User: The target is killer suppression protein HigA, with this sequence: MDIDFRKRKLEKTFNAQSELLKAYGAPMAKAIMKRMAVLRAARDLGQVPVTPPERRHQLADDRDEQYAVDLAHPKRLIFEVNHDPIPRHEDGGIDLTKVTAITIVEVVDYH
The starting design is a 70-residue minibinder: NELEKLKKKMEKLVKEAEKANKEHGKAFAKAYEAFAKQYPGTEAGREGFKNPKDLAFFIEVLKDMLKDLQ

Predicted complex (target, then binder):
Amino acid sequence: MDIDFRKRKLEKTFNAQSELLKAYGAPMAKAIMKRMAVLRAARDLGQVPVTPPERRHQLADDRDEQYAVDLAHPKRLIFEVNHDPIPRHEDGGIDLTKVTAITIVEVVDYH
Amino acid sequence: NELEKLKKKMEKLVKEAEKANKEHGKAFAKAYEAFAKQYPGTEAGREGFKNPKDLAFFIEVLKDMLKDLQ
Repeated sequence: MDIDFRKRKLEKTFNAQSELLKAYGAPMAKAIMKRMAVLRAARDLGQVPVTPPERRHQLADDRDEQYAVDLAHPKRLIFEVNHDPIPRHEDGGIDLTKVTAITIVEVVDYH
Repeated sequence: NELEKLKKKMEKLVKEAEKANKEHGKAFAKAYEAFAKQYPGTEAGREGFKNPKDLAFFIEVLKDMLKDLQ
């Protein structure tokens, strides 16, 4: 998929292994690199696994229509659909097979 | 399917990276740049090839990812 970032600082960190290691340490840097490779290789959001290790899922409440994949426990990578309009089924749900671009939002602890 | 294509290309990249790391890390950098254009998700590993320690870490990431994809 096409990937951009909410913040330029996050983009710079994610695109440099040395910056990932400094910001997050080795286990997290490895996890981020693996997840980013899967997200870029997937044609659409529906191809990102809902199974371990990714465990892709849609979020709710204050993160409504955002998505997460697991990183190194307890961290998750949060992202959202980067389409205008957002591709939807007739029932209003997001059509994942048409999501080909996403925005990386942040790394969070999901305790 | 896209993930199966990724797996096959990463297997090839691991073999090429290990050979280059043994012989000359600089020679691999040219081949890796061509791969990185096709798989932008590995761009974070690209800068690691300036230092043999960083190349070794990237190979570790690829091997771990191949294990996850099996």
Where does it sit?

Expert: The binder's fourth helix lies against a target helix carrying K30, M33, K34 and A37. Its first helix reaches target A41, R43 and P49, while its middle section meets target N15, A16 and Q17. Every structure and binding outcome here is computed, with nothing measured experimentally.

User: Binder E2, in the first helix, rests against target R43. What does E2Q do?

Expert: It comes out ahead in the prediction and becomes the template for further changes. Q2 still rests on R43, so the contacts don't explain the gain, though the negative charge seems dispensable.

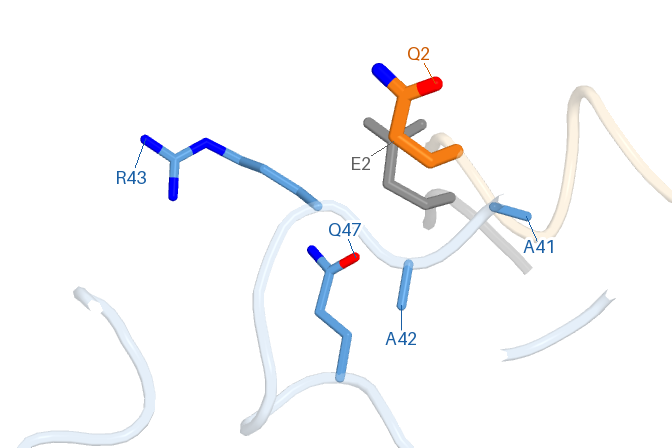
E2Q near target R43 and Q47, with the old side chain gray, the new one orange and target residues blue. Throughout, dashed lines are the polar contacts of just the one model drawn; the text counts only contacts that most of the models share.

User: What about L6Y, E47S, M65Q and D68Y together? On the target, L6 touches A41, E47 touches A16 and hydrogen-bonds to S18, M65 meets K34 and A37, and D68 touches P53 and forms a salt bridge with K34.

Expert: That is a large predicted loss, with no reliable placement of the binder. Removing a salt bridge and crowding position 6 could both contribute, but the four changes can't be separated.

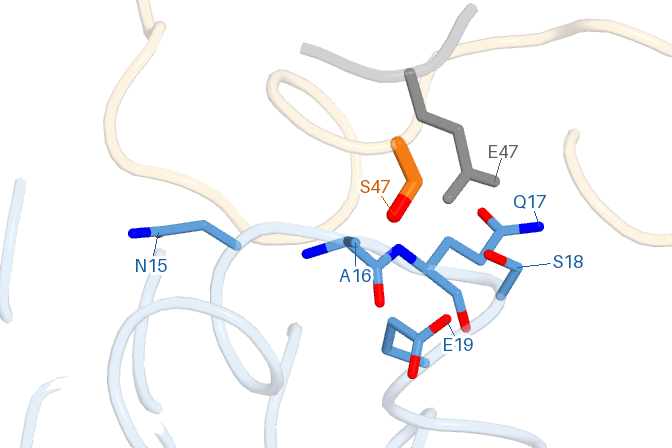
E47S, overlaid on the template's pose, near target A16, Q17 and S18.

User: And E47T with F49Y? Both are in the third helix, where E47 meets target A16 and S18, and F49 has no consistent target contact.

Expert: The mutant comes out behind in the prediction, and its position is uncertain. Threonine may be too short to keep glutamate's hydrogen bond, although F49Y could also be responsible.

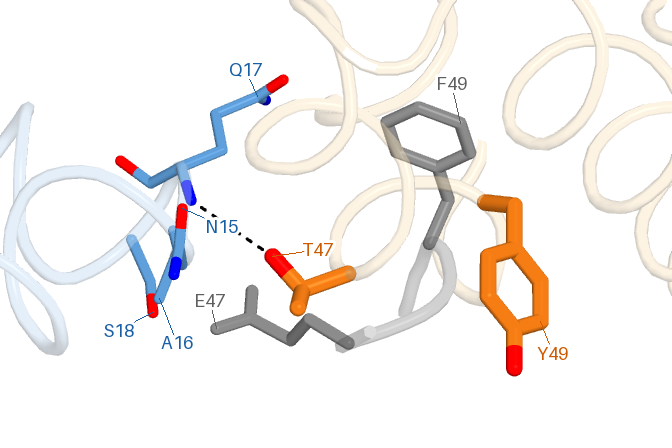
E47T and F49Y, with target N15 through S18.

User: Binder N1 makes no lasting contact, while F57, in the fourth helix, lies against target Q17, L21, A26 and K30. How do N1F and F57M fare?

Expert: They are expected to reduce affinity sharply, and no dependable pose emerges. Flexible methionine may fill that patch less well than a flat ring, but N1F can't be excluded.

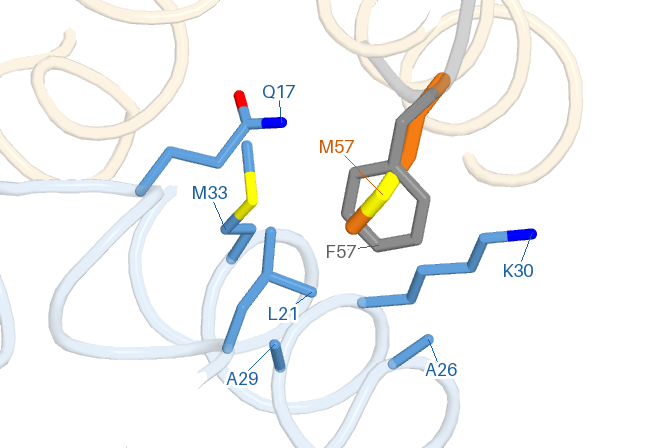
F57M among target Q17, L21, A26 and K30.

User: Suppose the changes are R46H, F49Y, D54Q and F57H. R46 and F49 have no regular target contact, D54 has a backbone hydrogen bond with target Q17, and F57 covers the patch just described.

Expert: The predicted loss is large, and the binding geometry is unresolved. Histidine keeps a ring at 57, but a smaller, more polar one. That is one possible cause among four changes.

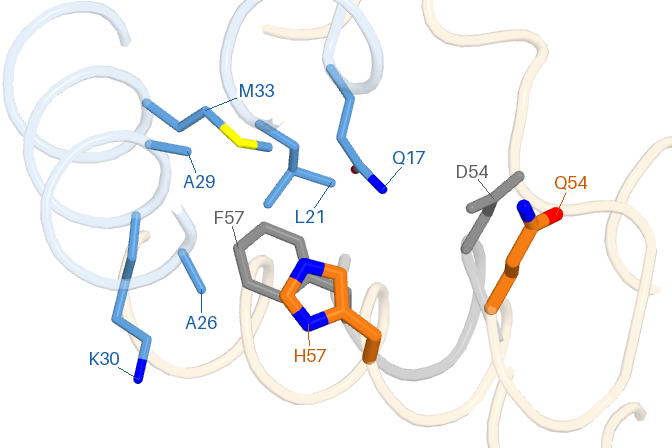
F57H and D54Q, overlaid on the template's pose, near target Q17, L21 and K30.

User: Binder D64 lies against target K30 and K34, forming a salt bridge with K34. What happens with D64N alone?

Expert: It falls far behind in the prediction, with no trustworthy pose. Asparagine is nearly the same size as aspartate but neutral, so the negative charge beside those lysines is probably what matters.

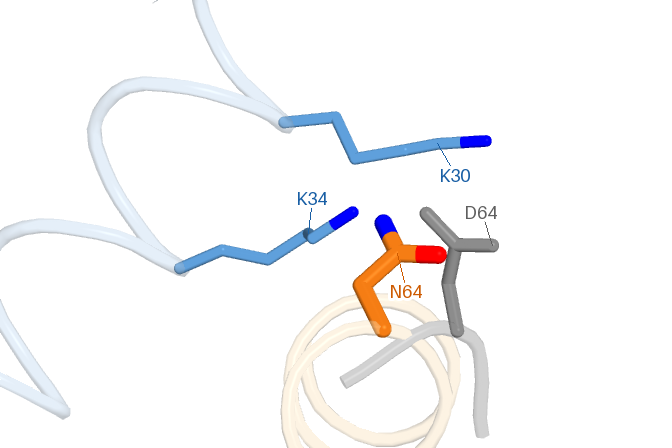
D64N, overlaid on the template's pose, beside target K30 and K34.

User: Its neighbor M65 touches target K34 and A37. How about M65Q by itself?

Expert: The prediction is about level, and the template stays. Q65 keeps the K34 contact and loses A37, suggesting that methionine isn't essential. M65Q alone therefore doesn't account for the loss when it accompanies L6Y, E47S and D68Y.

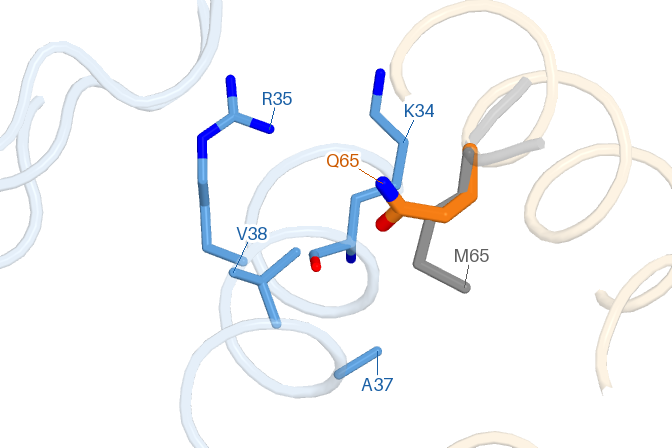
M65Q near target K34, A37 and V38.

User: Take Q2Y, F57D, D64W and M65D. On the target, Q2 touches R43, F57 the patch around L21, D64 both K30 and K34, and M65 both K34 and A37.

Expert: A steep drop in affinity is expected, and the binder has no clear placement. The mutant removes the charge at 64 and puts a charge into a largely nonpolar patch at 57. Either could hurt, but neither is isolated.

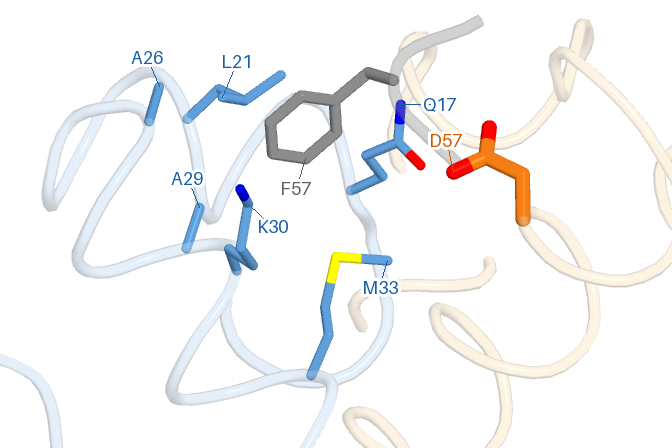
F57D, overlaid on the template's pose, near target L21, A26 and K30.

User: What if F57I is the only change, replacing the ring against target Q17, L21, A26 and K30?

Expert: It brings a large predicted loss and leaves the pose undetermined. Being hydrophobic is evidently insufficient here. Phenylalanine's reach and flat face probably matter, which fits the methionine, histidine and aspartate mutants too.

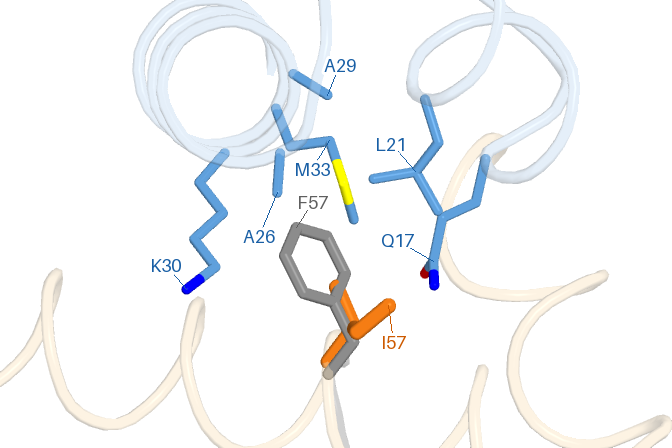
F57I beside target Q17, L21, A26 and K30.

User: In the first helix, binder L6 sits on target A41. What does L6A give?

Expert: A predicted loss, without a reliable pose. Target A41 offers only a methyl group, so the binder probably needs leucine's length to close the gap.

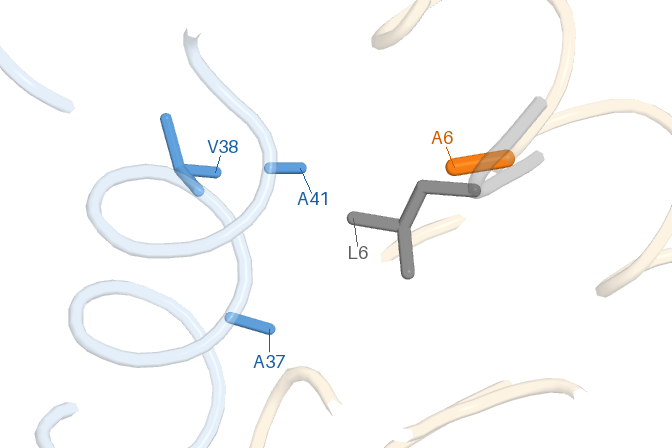
L6A facing target A37, V38 and A41.

User: How does M65V do, in place of the methionine touching target K34 and A37?

Expert: It is expected to enhance affinity and joins E2Q in the template. V65 contacts target K34 and V38, and the pose shifts. Binder Q2 now hydrogen-bonds to target Q47, and binder L6 reaches target A42. Binder E43 loses a salt bridge with target R40, D54 its bond to target Q17, and F57 its contact with target L21. A compact nonpolar side chain may let the helices settle together better, though the gain could come from anywhere in that rearrangement.

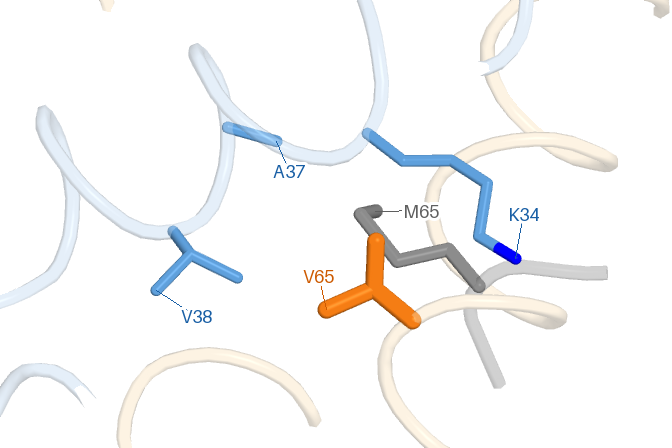
M65V near target K34, A37 and V38.

User: With Q2 bonded to target Q47, and binder G45 just grazing target N15 and A16, what do Q2N and G45K do?

Expert: Predicted affinity is essentially unchanged, so neither is kept. N2 still touches target Q47 but bonds to the backbone of target G46. K45 finds no stable partner, and binder F58 loses target M33. A shorter amide at position 2 seems tolerable in this pairing.

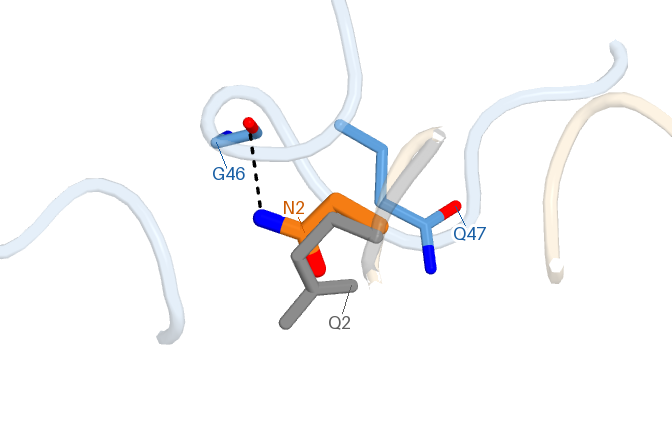
Q2N beside target G46 and Q47.

User: Consider K5E, K9R, E43G and D54I. On the target, K5 brushes Q47, K9 rests on A41, and D54 only skims Q17. E43, in a binder loop, now has no steady partner.

Expert: This mutant comes out ahead in the prediction, and all four changes enter the template. E5 hydrogen-bonds to target Q47. R9 bonds to the backbone of target A41 and lies against A41 and R43. G43 makes backbone-to-backbone bonds with target F14 and Q17, and I54 rests on Q17 with a backbone hydrogen bond.

Elsewhere, binder M10, Q38 and E47 pick up target A37, R40 and A16, respectively, while Q2 loses its bond to target Q47 and F57 leaves target Q17. Glycine may let the loop approach more closely, but no single change can take the credit.

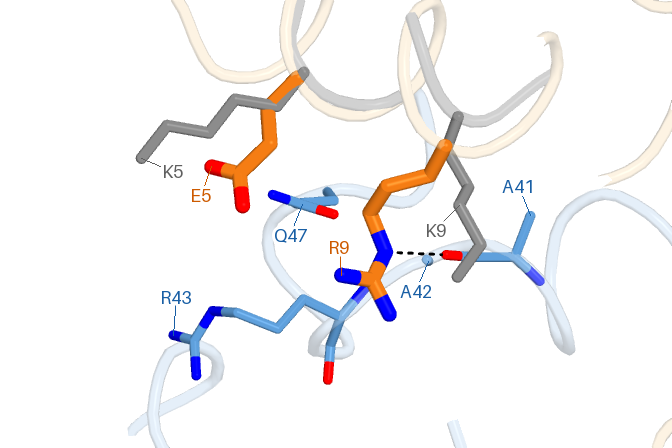
K9R and K5E near target A41, R43 and Q47.

User: Binder E33, in the second helix, has no sustained target contact, and Y39, in a loop, leans on target R40. What about E33A with Y39F?

Expert: The pair gives a predicted gain and is carried forward. F39 still leans on R40, A33 has no target partner, and binder L13 now reaches target A41. The tyrosine hydroxyl appears unnecessary, and alanine may steady its helix, but the contacts don't show which change helps.

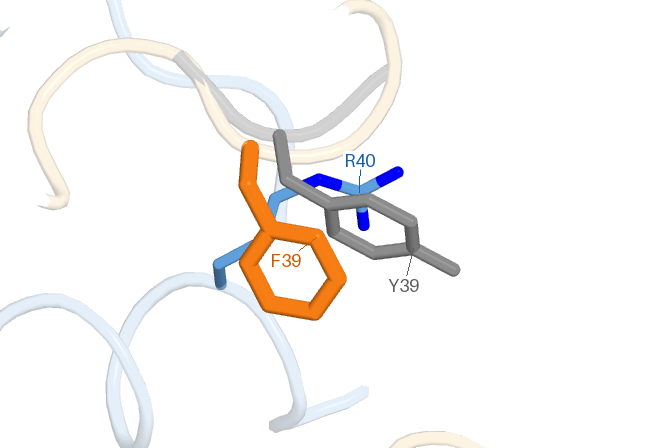
Y39F beside target R40.

User: How do E5D, L6T, I54H and D64E compare? On the target, E5 bonds to Q47, L6 covers A41, A42 and P49, I54 meets Q17, and D64 now forms salt bridges with both K30 and K34.

Expert: They come out far behind in the prediction. D5 only grazes target R43 and Q47. T6 keeps A41 and bonds to Q47, but gives up A42 and P49. H54 retains the Q17 contacts and E64 both salt bridges. Binder L3 gains target P49, while L13 loses target A41. The shorter side chains in the first helix are plausible causes, consistent with L6A, though the other changes aren't cleared.

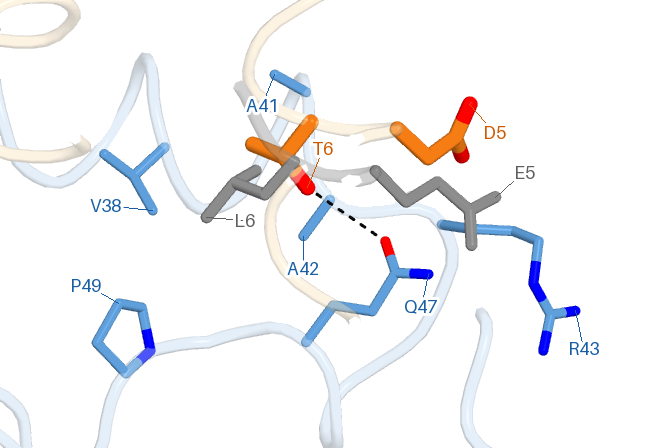
L6T and E5D near target A41, A42, Q47 and P49.

User: In the binder's loop, G41 has a backbone hydrogen bond with target N15, and T42 touches target M36. What follows from G41T and T42I?

Expert: There is little predicted difference, and the template stands. Both new residues only brush the surface around target F14, N15 and M36. Binder L13 and F58 also lose target A41 and M33, respectively. The contacts don't explain why the mutant holds level.

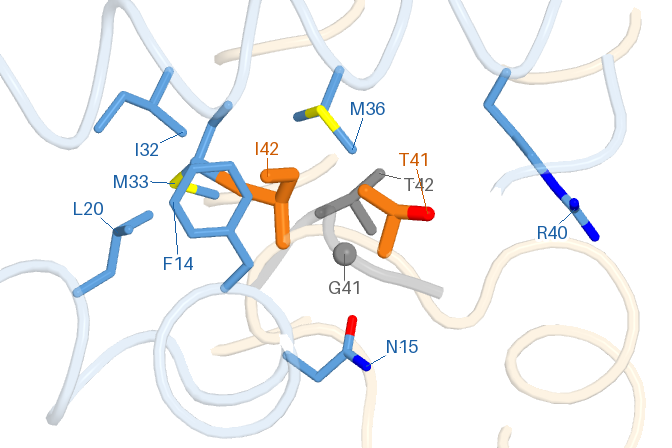
T42I and G41T near target F14, N15, M33 and M36.

User: Binder I59, in the fourth helix, makes no consistent contact with the target. What is the effect of I59V?

Expert: It is expected to reduce affinity greatly, and no convincing pose remains. Interface contacts offer no explanation. Isoleucine may support the binder's own packing and so position the helix carrying F57 and D64.

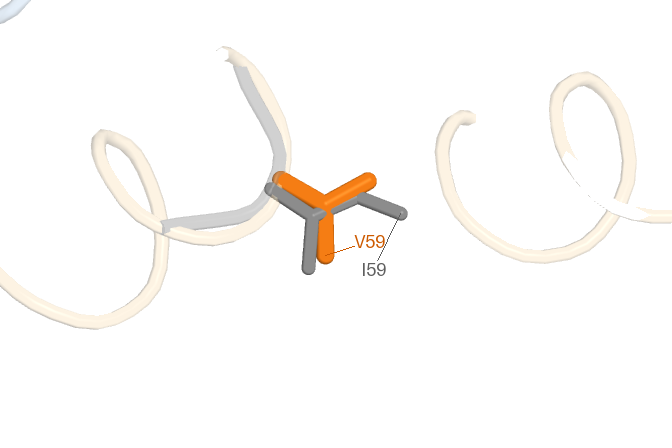
I59V, with no target residue close enough to be drawn.

User: And Q2F, L6Q, P40L and L69F? On the target, Q2 touches Q47 and L6 covers A41, A42 and P49. P40 lightly brushes I3, N15, M36 and R40, and L69 grazes P49.

Expert: The result is a large predicted loss, with the placement unresolved. Polar glutamine may suit leucine's nonpolar patch poorly, and removing proline could loosen the loop, but the causes can't be told apart.

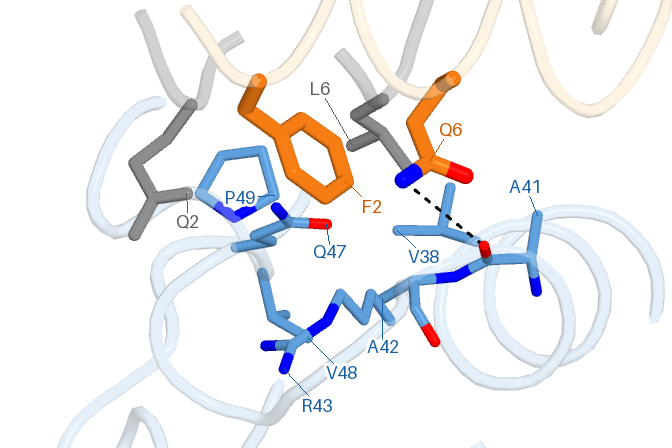
Q2F and L6Q near target A41, A42, Q47 and P49.

User: Which design is best overall?

Expert: The template carrying E2Q, K5E, K9R, E33A, Y39F, E43G, D54I and M65V. It comes out far ahead of the start in the prediction, with a confidently modelled interface. Its sequence is: NQLEELKKRMEKLVKEAEKANKEHGKAFAKAYAAFAKQFPGTGAGREGFKNPKILAFFIEVLKDVLKDLQ

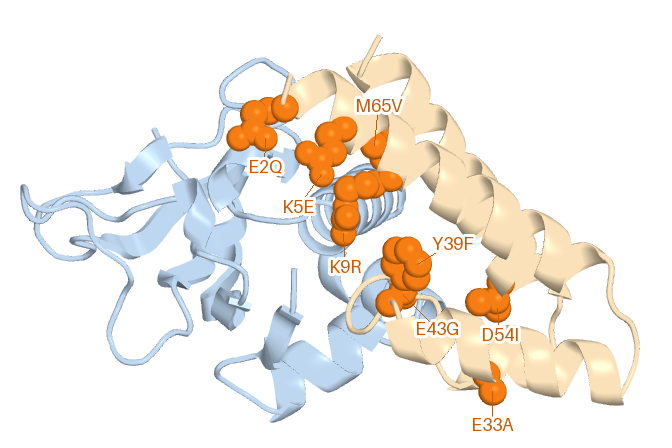
The whole final complex, with the target pale blue, the binder pale orange and side chains that differ from the start as orange spheres.

User: What does this target want from a binder?

Expert: The predictions favor a negative charge at binder position 64, facing target K30 and K34, with D68 also pairing with K34. They favor phenylalanine at 57, which ends up against target M33 alongside F58 and V61, and compact valine at 65, against target K34 and V38. Leucine at 6 suits the nonpolar patch at target A41, A42 and P49, and a neutral amide suits position 2.

With less certainty, because these positions change only in groups, the predictions favor E5 bonding to target Q47, R9 beside target R43, F39 on target R40, G43 against the backbone of target F14 and Q17, E47 bonding to target S18, and I54 on target Q17.

They argue against neutralizing D64, replacing the F57 ring, shortening L6, or trimming I59, even though it has no steady contact with the target.